The surface our binder covers is mostly greasy, with charge around its rim. One face of a target helix offers an aromatic ring and two small alanines, a nearby loop adds an arginine and a leucine, and a second patch supplies more greasy side chains beside another arginine. The target is adenosine monophosphate-protein transferase from Sutterellaceae, an enzyme family that attaches AMP to proteins; the chain used here may be only one domain. The structures and every outcome that follows were computed, and nothing was measured in a laboratory.

Target sequence: MQDSDKKSLENAKLLFSTGAIRQFEVGNFKSLKQVHLFLFKDVYPDAGRLRQTNLSERSFRYLSIVYLEAALSKIEKLPQSNFQEILSKYIEMNLAHPFRKKSCWVTRIWLNMLLQQQLGKVIDWTKVHKTSYLQAMDRSLINQLELNVLLQDALSDDIDNLAMILNGLESSYSFDET

The binder was a 77-residue helical miniprotein, and its first helix did most of the work.

Starting binder sequence: SEEEEEEFIEDLMELERLEIKIEQYENDIKDALVVLKEDDEDSDFVKELLKQYIKEIKEVIKERDELIKKIEKERKQ

In the starting model, the binder's Leu12 and Met13 sat against the target's Tyr67, with Met13 also reaching Ala70 and Ala71. The binder's Glu16 and Glu23 formed salt bridges with the target's Arg61, Arg17 paired with Glu92, and Asp28 paired with Arg139. Farther along, Ile20 and Lys21 rested on Leu141, and Gln24 and Tyr25 on Ile142. From the second helix, Tyr53 hydrogen-bonded to Arg139. Each design below was built on the running best.

## Design 1: Glu16 and Gln24

This design carried two mutations, isoleucine in place of Glu16 and asparagine in place of Gln24. Together they were computed to be unfavorable, so the starting binder remained the running best. Glu16 had paired with the target's Arg61 and touched Leu63 and Tyr67, while Gln24 had rested on Ile142. The new side chains had no reliably modelled placement. Isoleucine cannot replace a negative charge beside Arg61, which may be part of the loss, but the two mutations were not separated.

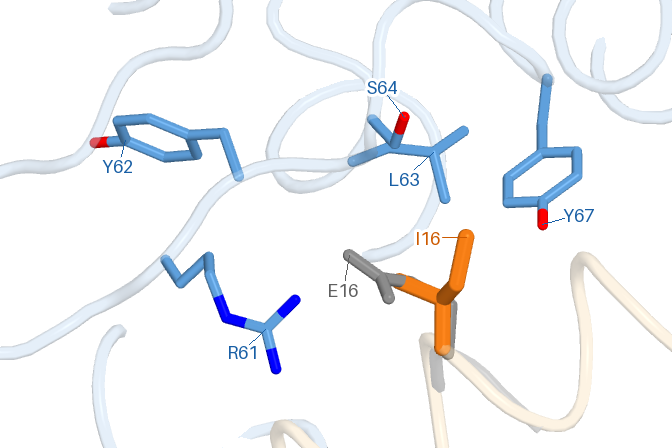
Isoleucine in place of Glu16 in orange, laid over the earlier pose with the old side chain in gray, near the target's Arg61, Leu63, Ser64 and Tyr67 in blue. These views use one predicted model apiece and draw its polar contacts as dashes; the text goes by what most predictions agree on, which may be fewer bonds.

## Design 2: Gln24

Here the mutation was arginine in place of Gln24. It was computed to be favorable, and this became the running best. The glutamine had touched only Ile142. The arginine kept that contact, added the ring of the target's Phe60, and hydrogen-bonded to the backbone of Asp138. Nearby, the binder's Glu16 gained a hydrogen bond to the backbone of Ser64, and Asn27 met Phe60. A longer side chain with a polar tip probably suits a spot that offers both greasy and polar partners.

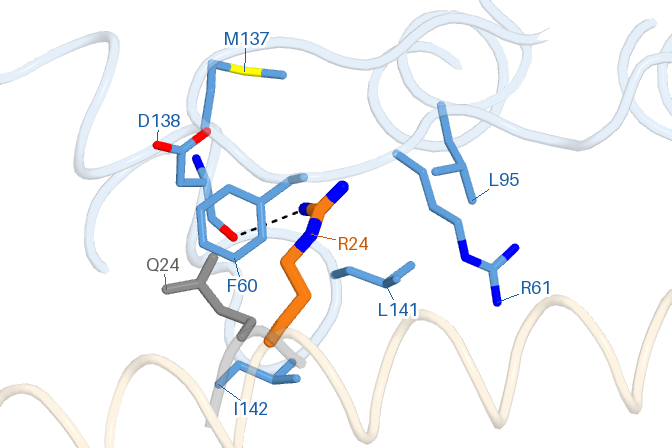
Arginine in place of Gln24, with the target's Phe60, Asp138, Leu141 and Ile142.

## Design 3: Met13

The next mutation was phenylalanine in place of Met13. It was computed to be neutral, and the running best stayed as it was. The methionine had lain on the target's Tyr67, Ala70 and Ala71. The phenylalanine held Tyr67 and Ala71, gave up Ala70, and picked up Leu63 and Lys74. One greasy side chain had replaced another, with a similar amount of contact, which fits the even result.

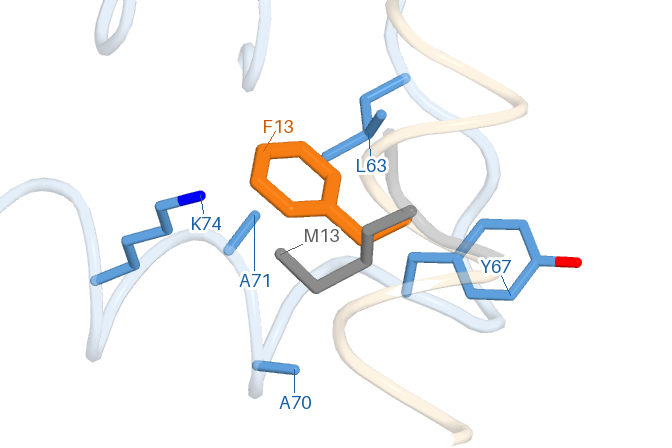
Phenylalanine in place of Met13, with the target's Leu63, Tyr67, Ala70, Ala71 and Lys74.

## Design 4: Leu12

This design placed isoleucine in place of Leu12. The mutation was computed to be strongly unfavorable and was not kept. Leu12 had leaned on the target's Tyr67; the isoleucine had no dependable modelled position. The two side chains are equally greasy and equal in size, so those properties don't account for the drop. The contacts leave it unexplained.

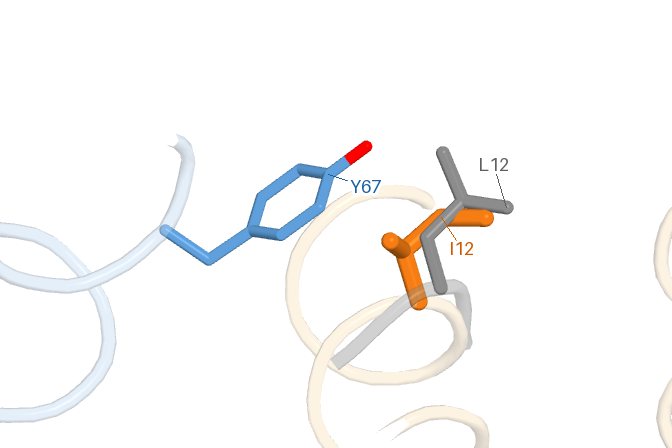
Isoleucine in place of Leu12, with the target's Tyr67.

## Design 5: Arg17

Next came tyrosine in place of Arg17. This was computed to be favorable, and the design became the running best. The arginine had formed a salt bridge with the target's Glu92. The tyrosine gave that up and settled against Leu95 and Leu141 instead. The binder's Ile20 and Lys21 lost their contacts with Leu141, while Arg24 gained one. An aromatic ring is a natural partner for two leucines, and that may have outweighed the lost charge pair.

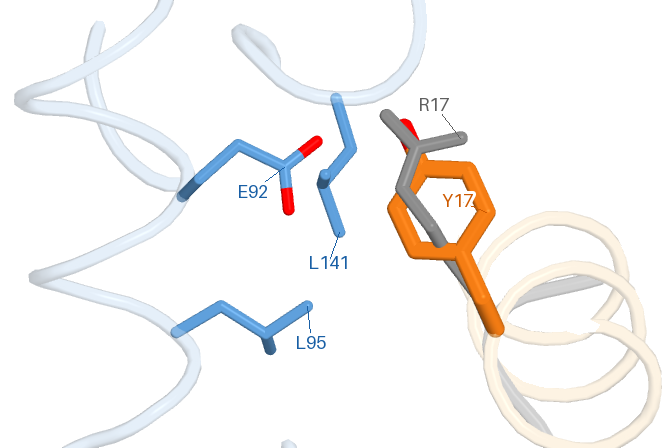
Tyrosine in place of Arg17, with the target's Glu92, Leu95 and Leu141.

## Design 6: Tyr53

On the second helix, the mutation was tryptophan in place of Tyr53. It was computed to be neutral, leaving the running best unchanged. By this stage the tyrosine made only marginal contact with the target's Arg139 and Ile142. The tryptophan lay more firmly on Arg139, but the binder's Arg24 lost its contact with Leu141. The gain and the loss may simply have offset each other.

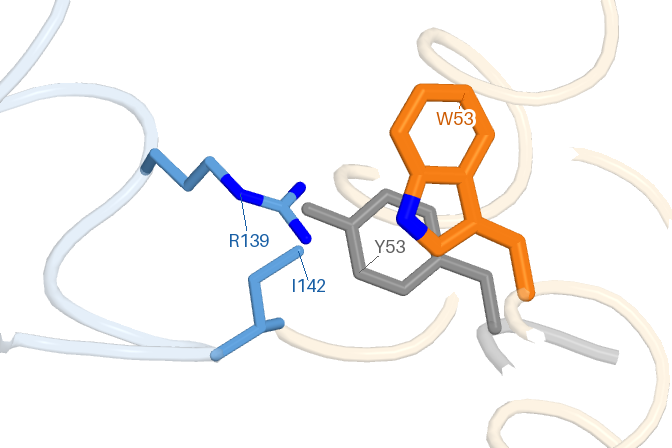
Tryptophan in place of Tyr53, with the target's Arg139 and Ile142.

## Design 7: Arg24 and Leu49

Two mutations came together: glutamine in place of Arg24 and glutamate in place of Leu49. The pair was computed to be unfavorable and was dropped. Arg24 had touched the target's Phe60, Leu141 and Ile142 and bonded to the backbone of Asp138. The glutamine kept that bond, adding others to the backbones of Leu141 and Ile142, but lost Phe60. The binder's Asn27 let go of Phe60 too. Residue 49 had no steady target contact before or after. The loss of contact with Phe60 may have counted, though the pair leaves the cause open.

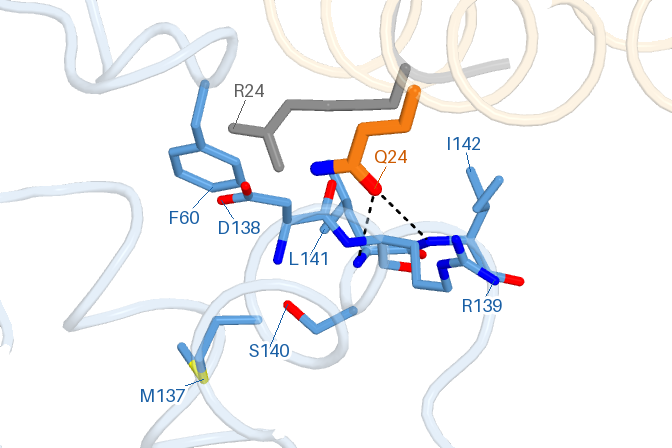
Glutamine in place of Arg24, with the target's Phe60, Asp138, Arg139, Leu141 and Ile142.

## Design 8: Glu16 and Arg24

This design combined aspartate in place of Glu16 with lysine in place of Arg24. The result was computed to be strongly unfavorable, and the running best stood. The aspartate kept the salt bridge with the target's Arg61 and the bond to the backbone of Ser64. The lysine changed more: it paired with the charge of Asp138 but lost Phe60, Leu141, Ile142 and the backbone bond. One new charge pair may not repay that much lost contact, although neither mutation was tested alone.

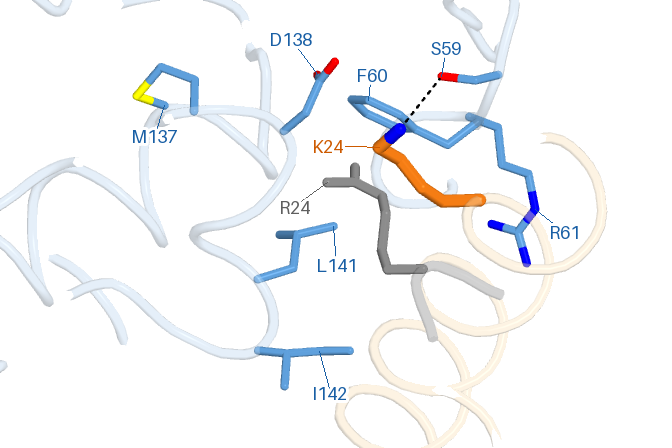
Lysine in place of Arg24, with the target's Phe60, Asp138, Leu141 and Ile142.

## Design 9: Arg24 and Asn27

The mutations here were valine in place of Arg24 and isoleucine in place of Asn27. Jointly they were computed to be neutral, so nothing was carried forward. The valine still touched the target's Phe60 and Ile142 but lost Leu141 and the bond to Asp138's backbone. The isoleucine stayed on Phe60 and added Ser59. Greasy contact with Phe60 may have made up for the missing polar bond.

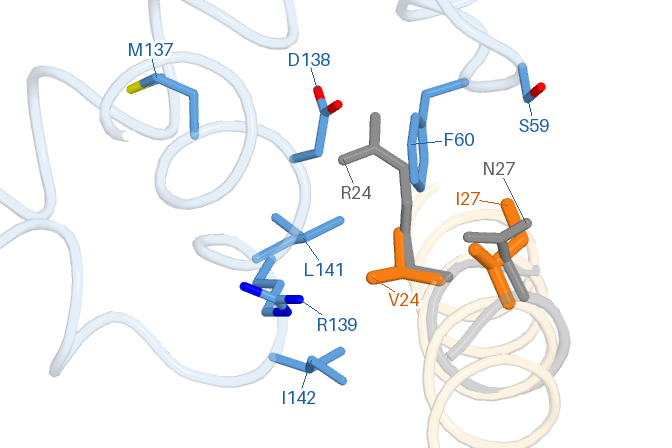
Valine in place of Arg24 and isoleucine in place of Asn27, with the target's Ser59, Phe60, Asp138, Leu141 and Ile142.

## Design 10: Ile9

Near the start of the first helix, the mutation was phenylalanine in place of Ile9. It was computed to be favorable and became part of the running best. The isoleucine had scarcely reached the target's Tyr67 and Ala70, whereas the phenylalanine rested on both. The binder's Met13 also gained Lys74. The larger aromatic side chain probably filled space that isoleucine had left loosely covered.

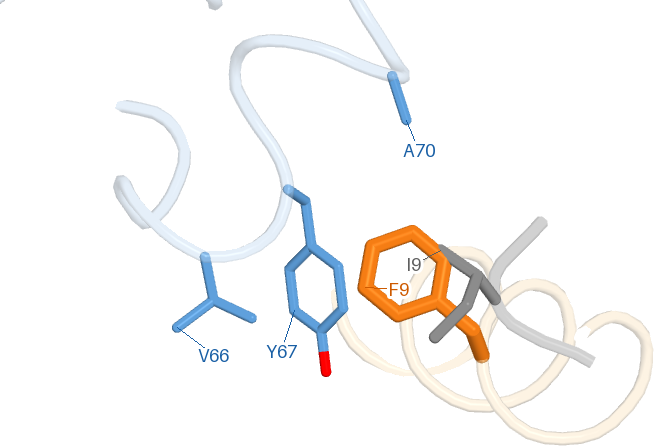
Phenylalanine in place of Ile9, with the target's Val66, Tyr67 and Ala70.

## Design 11: Tyr25

This time the mutation was glutamine in place of Tyr25. It was computed to be neutral, and the running best did not change. Both side chains touched the target's Ile142. Around them, the binder's Asp28 regained its salt bridge with Arg139, while Arg24 lost its contact with Ile142 and its bond to Asp138's backbone. Losing the aromatic ring seems to have cost little at this spot.

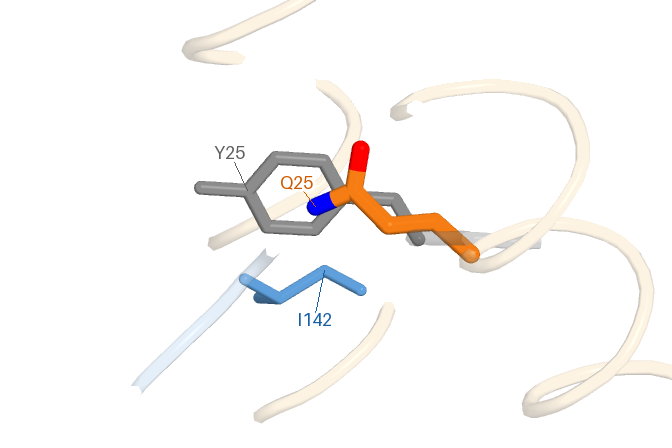
Glutamine in place of Tyr25, with the target's Ile142.

## Design 12: Tyr25 again

The same position then received methionine in place of Tyr25. This too was computed to be neutral and was set aside. The methionine kept the contact with the target's Ile142, and the binder's Asp28 again paired with Arg139, while Arg24 and Tyr53 lost touch with Ile142. Aromatic, polar and flexible greasy side chains all came out level, suggesting that this position is tolerant.

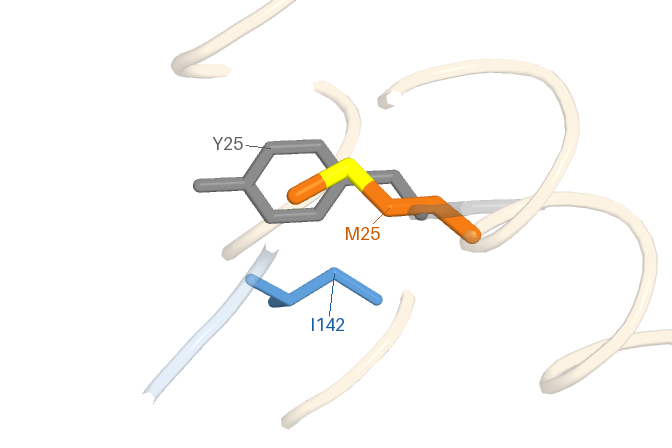
Methionine in place of Tyr25, with the target's Ile142.

## Design 13: Met13 and Ala32

Two mutations arrived together, phenylalanine in place of Met13 and leucine in place of Ala32. The combination was computed to be favorable and became the running best. The phenylalanine covered the target's Leu63, Tyr67, Ala70 and Ala71, giving up Lys74. Residue 32 had no steady target contact in either form. The binder's Glu16 lost its salt bridge with Arg61, yet the outcome still improved. Phenylalanine at 13 had been neutral alone in an earlier background, so the credit cannot be assigned.

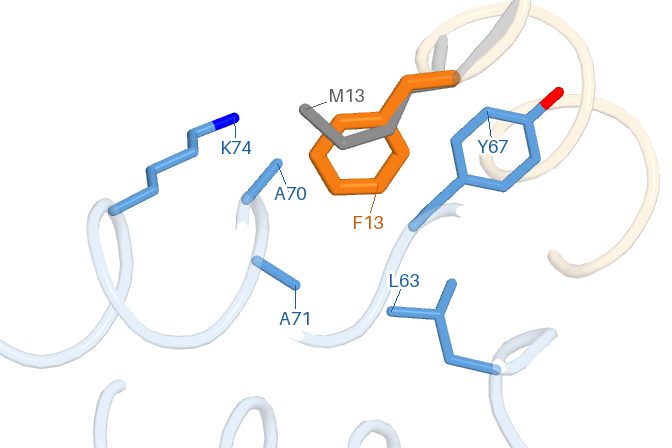
Phenylalanine in place of Met13, with the target's Leu63, Tyr67, Ala70, Ala71 and Lys74.

## Design 14: Glu16 and Asp28

Here histidine stood in place of Glu16 and alanine in place of Asp28. The two were computed to be neutral together, and the running best held. The histidine reproduced the glutamate's contacts with the target's Leu63, Ser64 and Tyr67, including the bond to Ser64's backbone. The alanine gave up Arg139. Because the glutamate no longer paired with Arg61 in this background, replacing its charge may have mattered less.

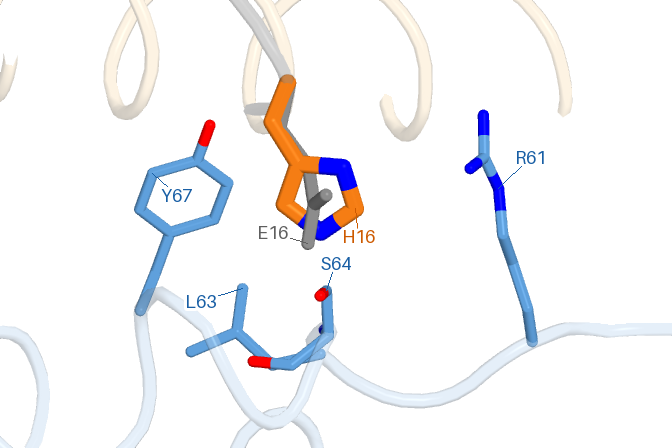
Histidine in place of Glu16, with the target's Arg61, Leu63, Ser64 and Tyr67.

## Design 15: Leu12 again

The last mutation was glutamine in place of Leu12. It was computed to be neutral and was not carried forward. Like the leucine, the glutamine lay against the target's Tyr67. That retained contact fits the level result and suggests that this spot does not strictly need a greasy side chain.

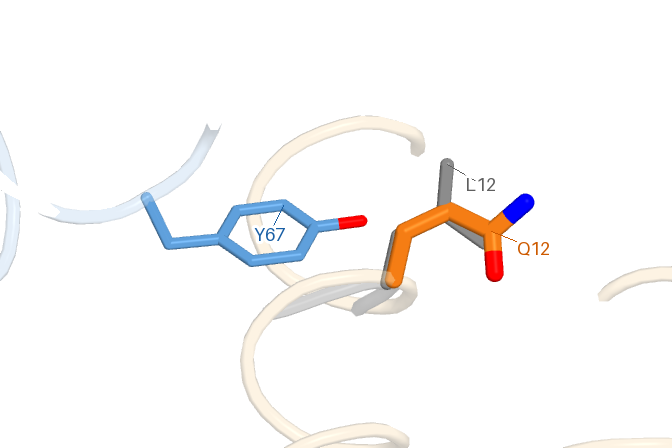
Glutamine in place of Leu12, with the target's Tyr67.

## Where the running best ended

The overall best was the design from the thirteenth round, carrying Phe9, Phe13, Tyr17, Arg24 and Leu32. Its predicted advantage over the starting binder was large, and its interface was modelled with confidence.

Final binder sequence: SEEEEEEFFEDLFELEYLEIKIERYENDIKDLLVVLKEDDEDSDFVKELLKQYIKEIKEVIKERDELIKKIEKERKQ

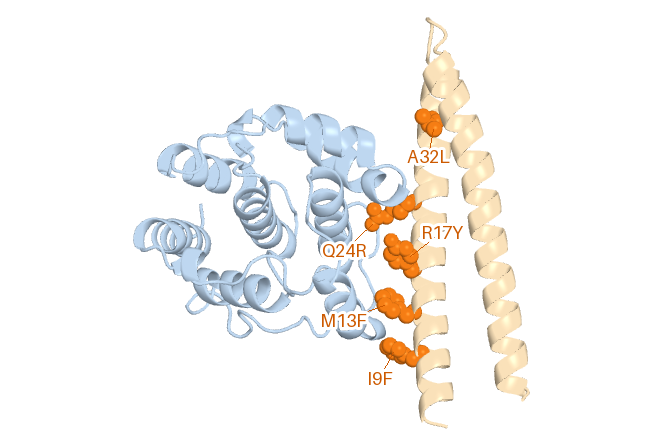
The whole final complex, with the target in pale blue, the binder in pale orange, and the side chains that differ from the start as orange spheres.

## What this target wants

The predictions favor a first helix that carries the interface. At position 9 they favor phenylalanine against the target's Tyr67 and Ala70. Phenylalanine at 13 suits the same greasy surface, though its benefit appeared only alongside Leu32. At 17, tyrosine against Leu95 and Leu141 was preferred to an arginine paired with Glu92.

Position 24 favors a side chain that reaches Phe60 and Ile142. Arginine did this while also bonding to Asp138's backbone; valine, tested with Ile27, held level. Glutamine and lysine there are best avoided for now, though each was tested only with a second mutation.

At 12, leucine and glutamine were both tolerated, but isoleucine is the clearest thing to avoid. At 16, a polar side chain that bonds to Ser64's backbone looks sensible, but every test there included another mutation. Positions 25 and 53 accepted what was tried, leaving them free for other needs.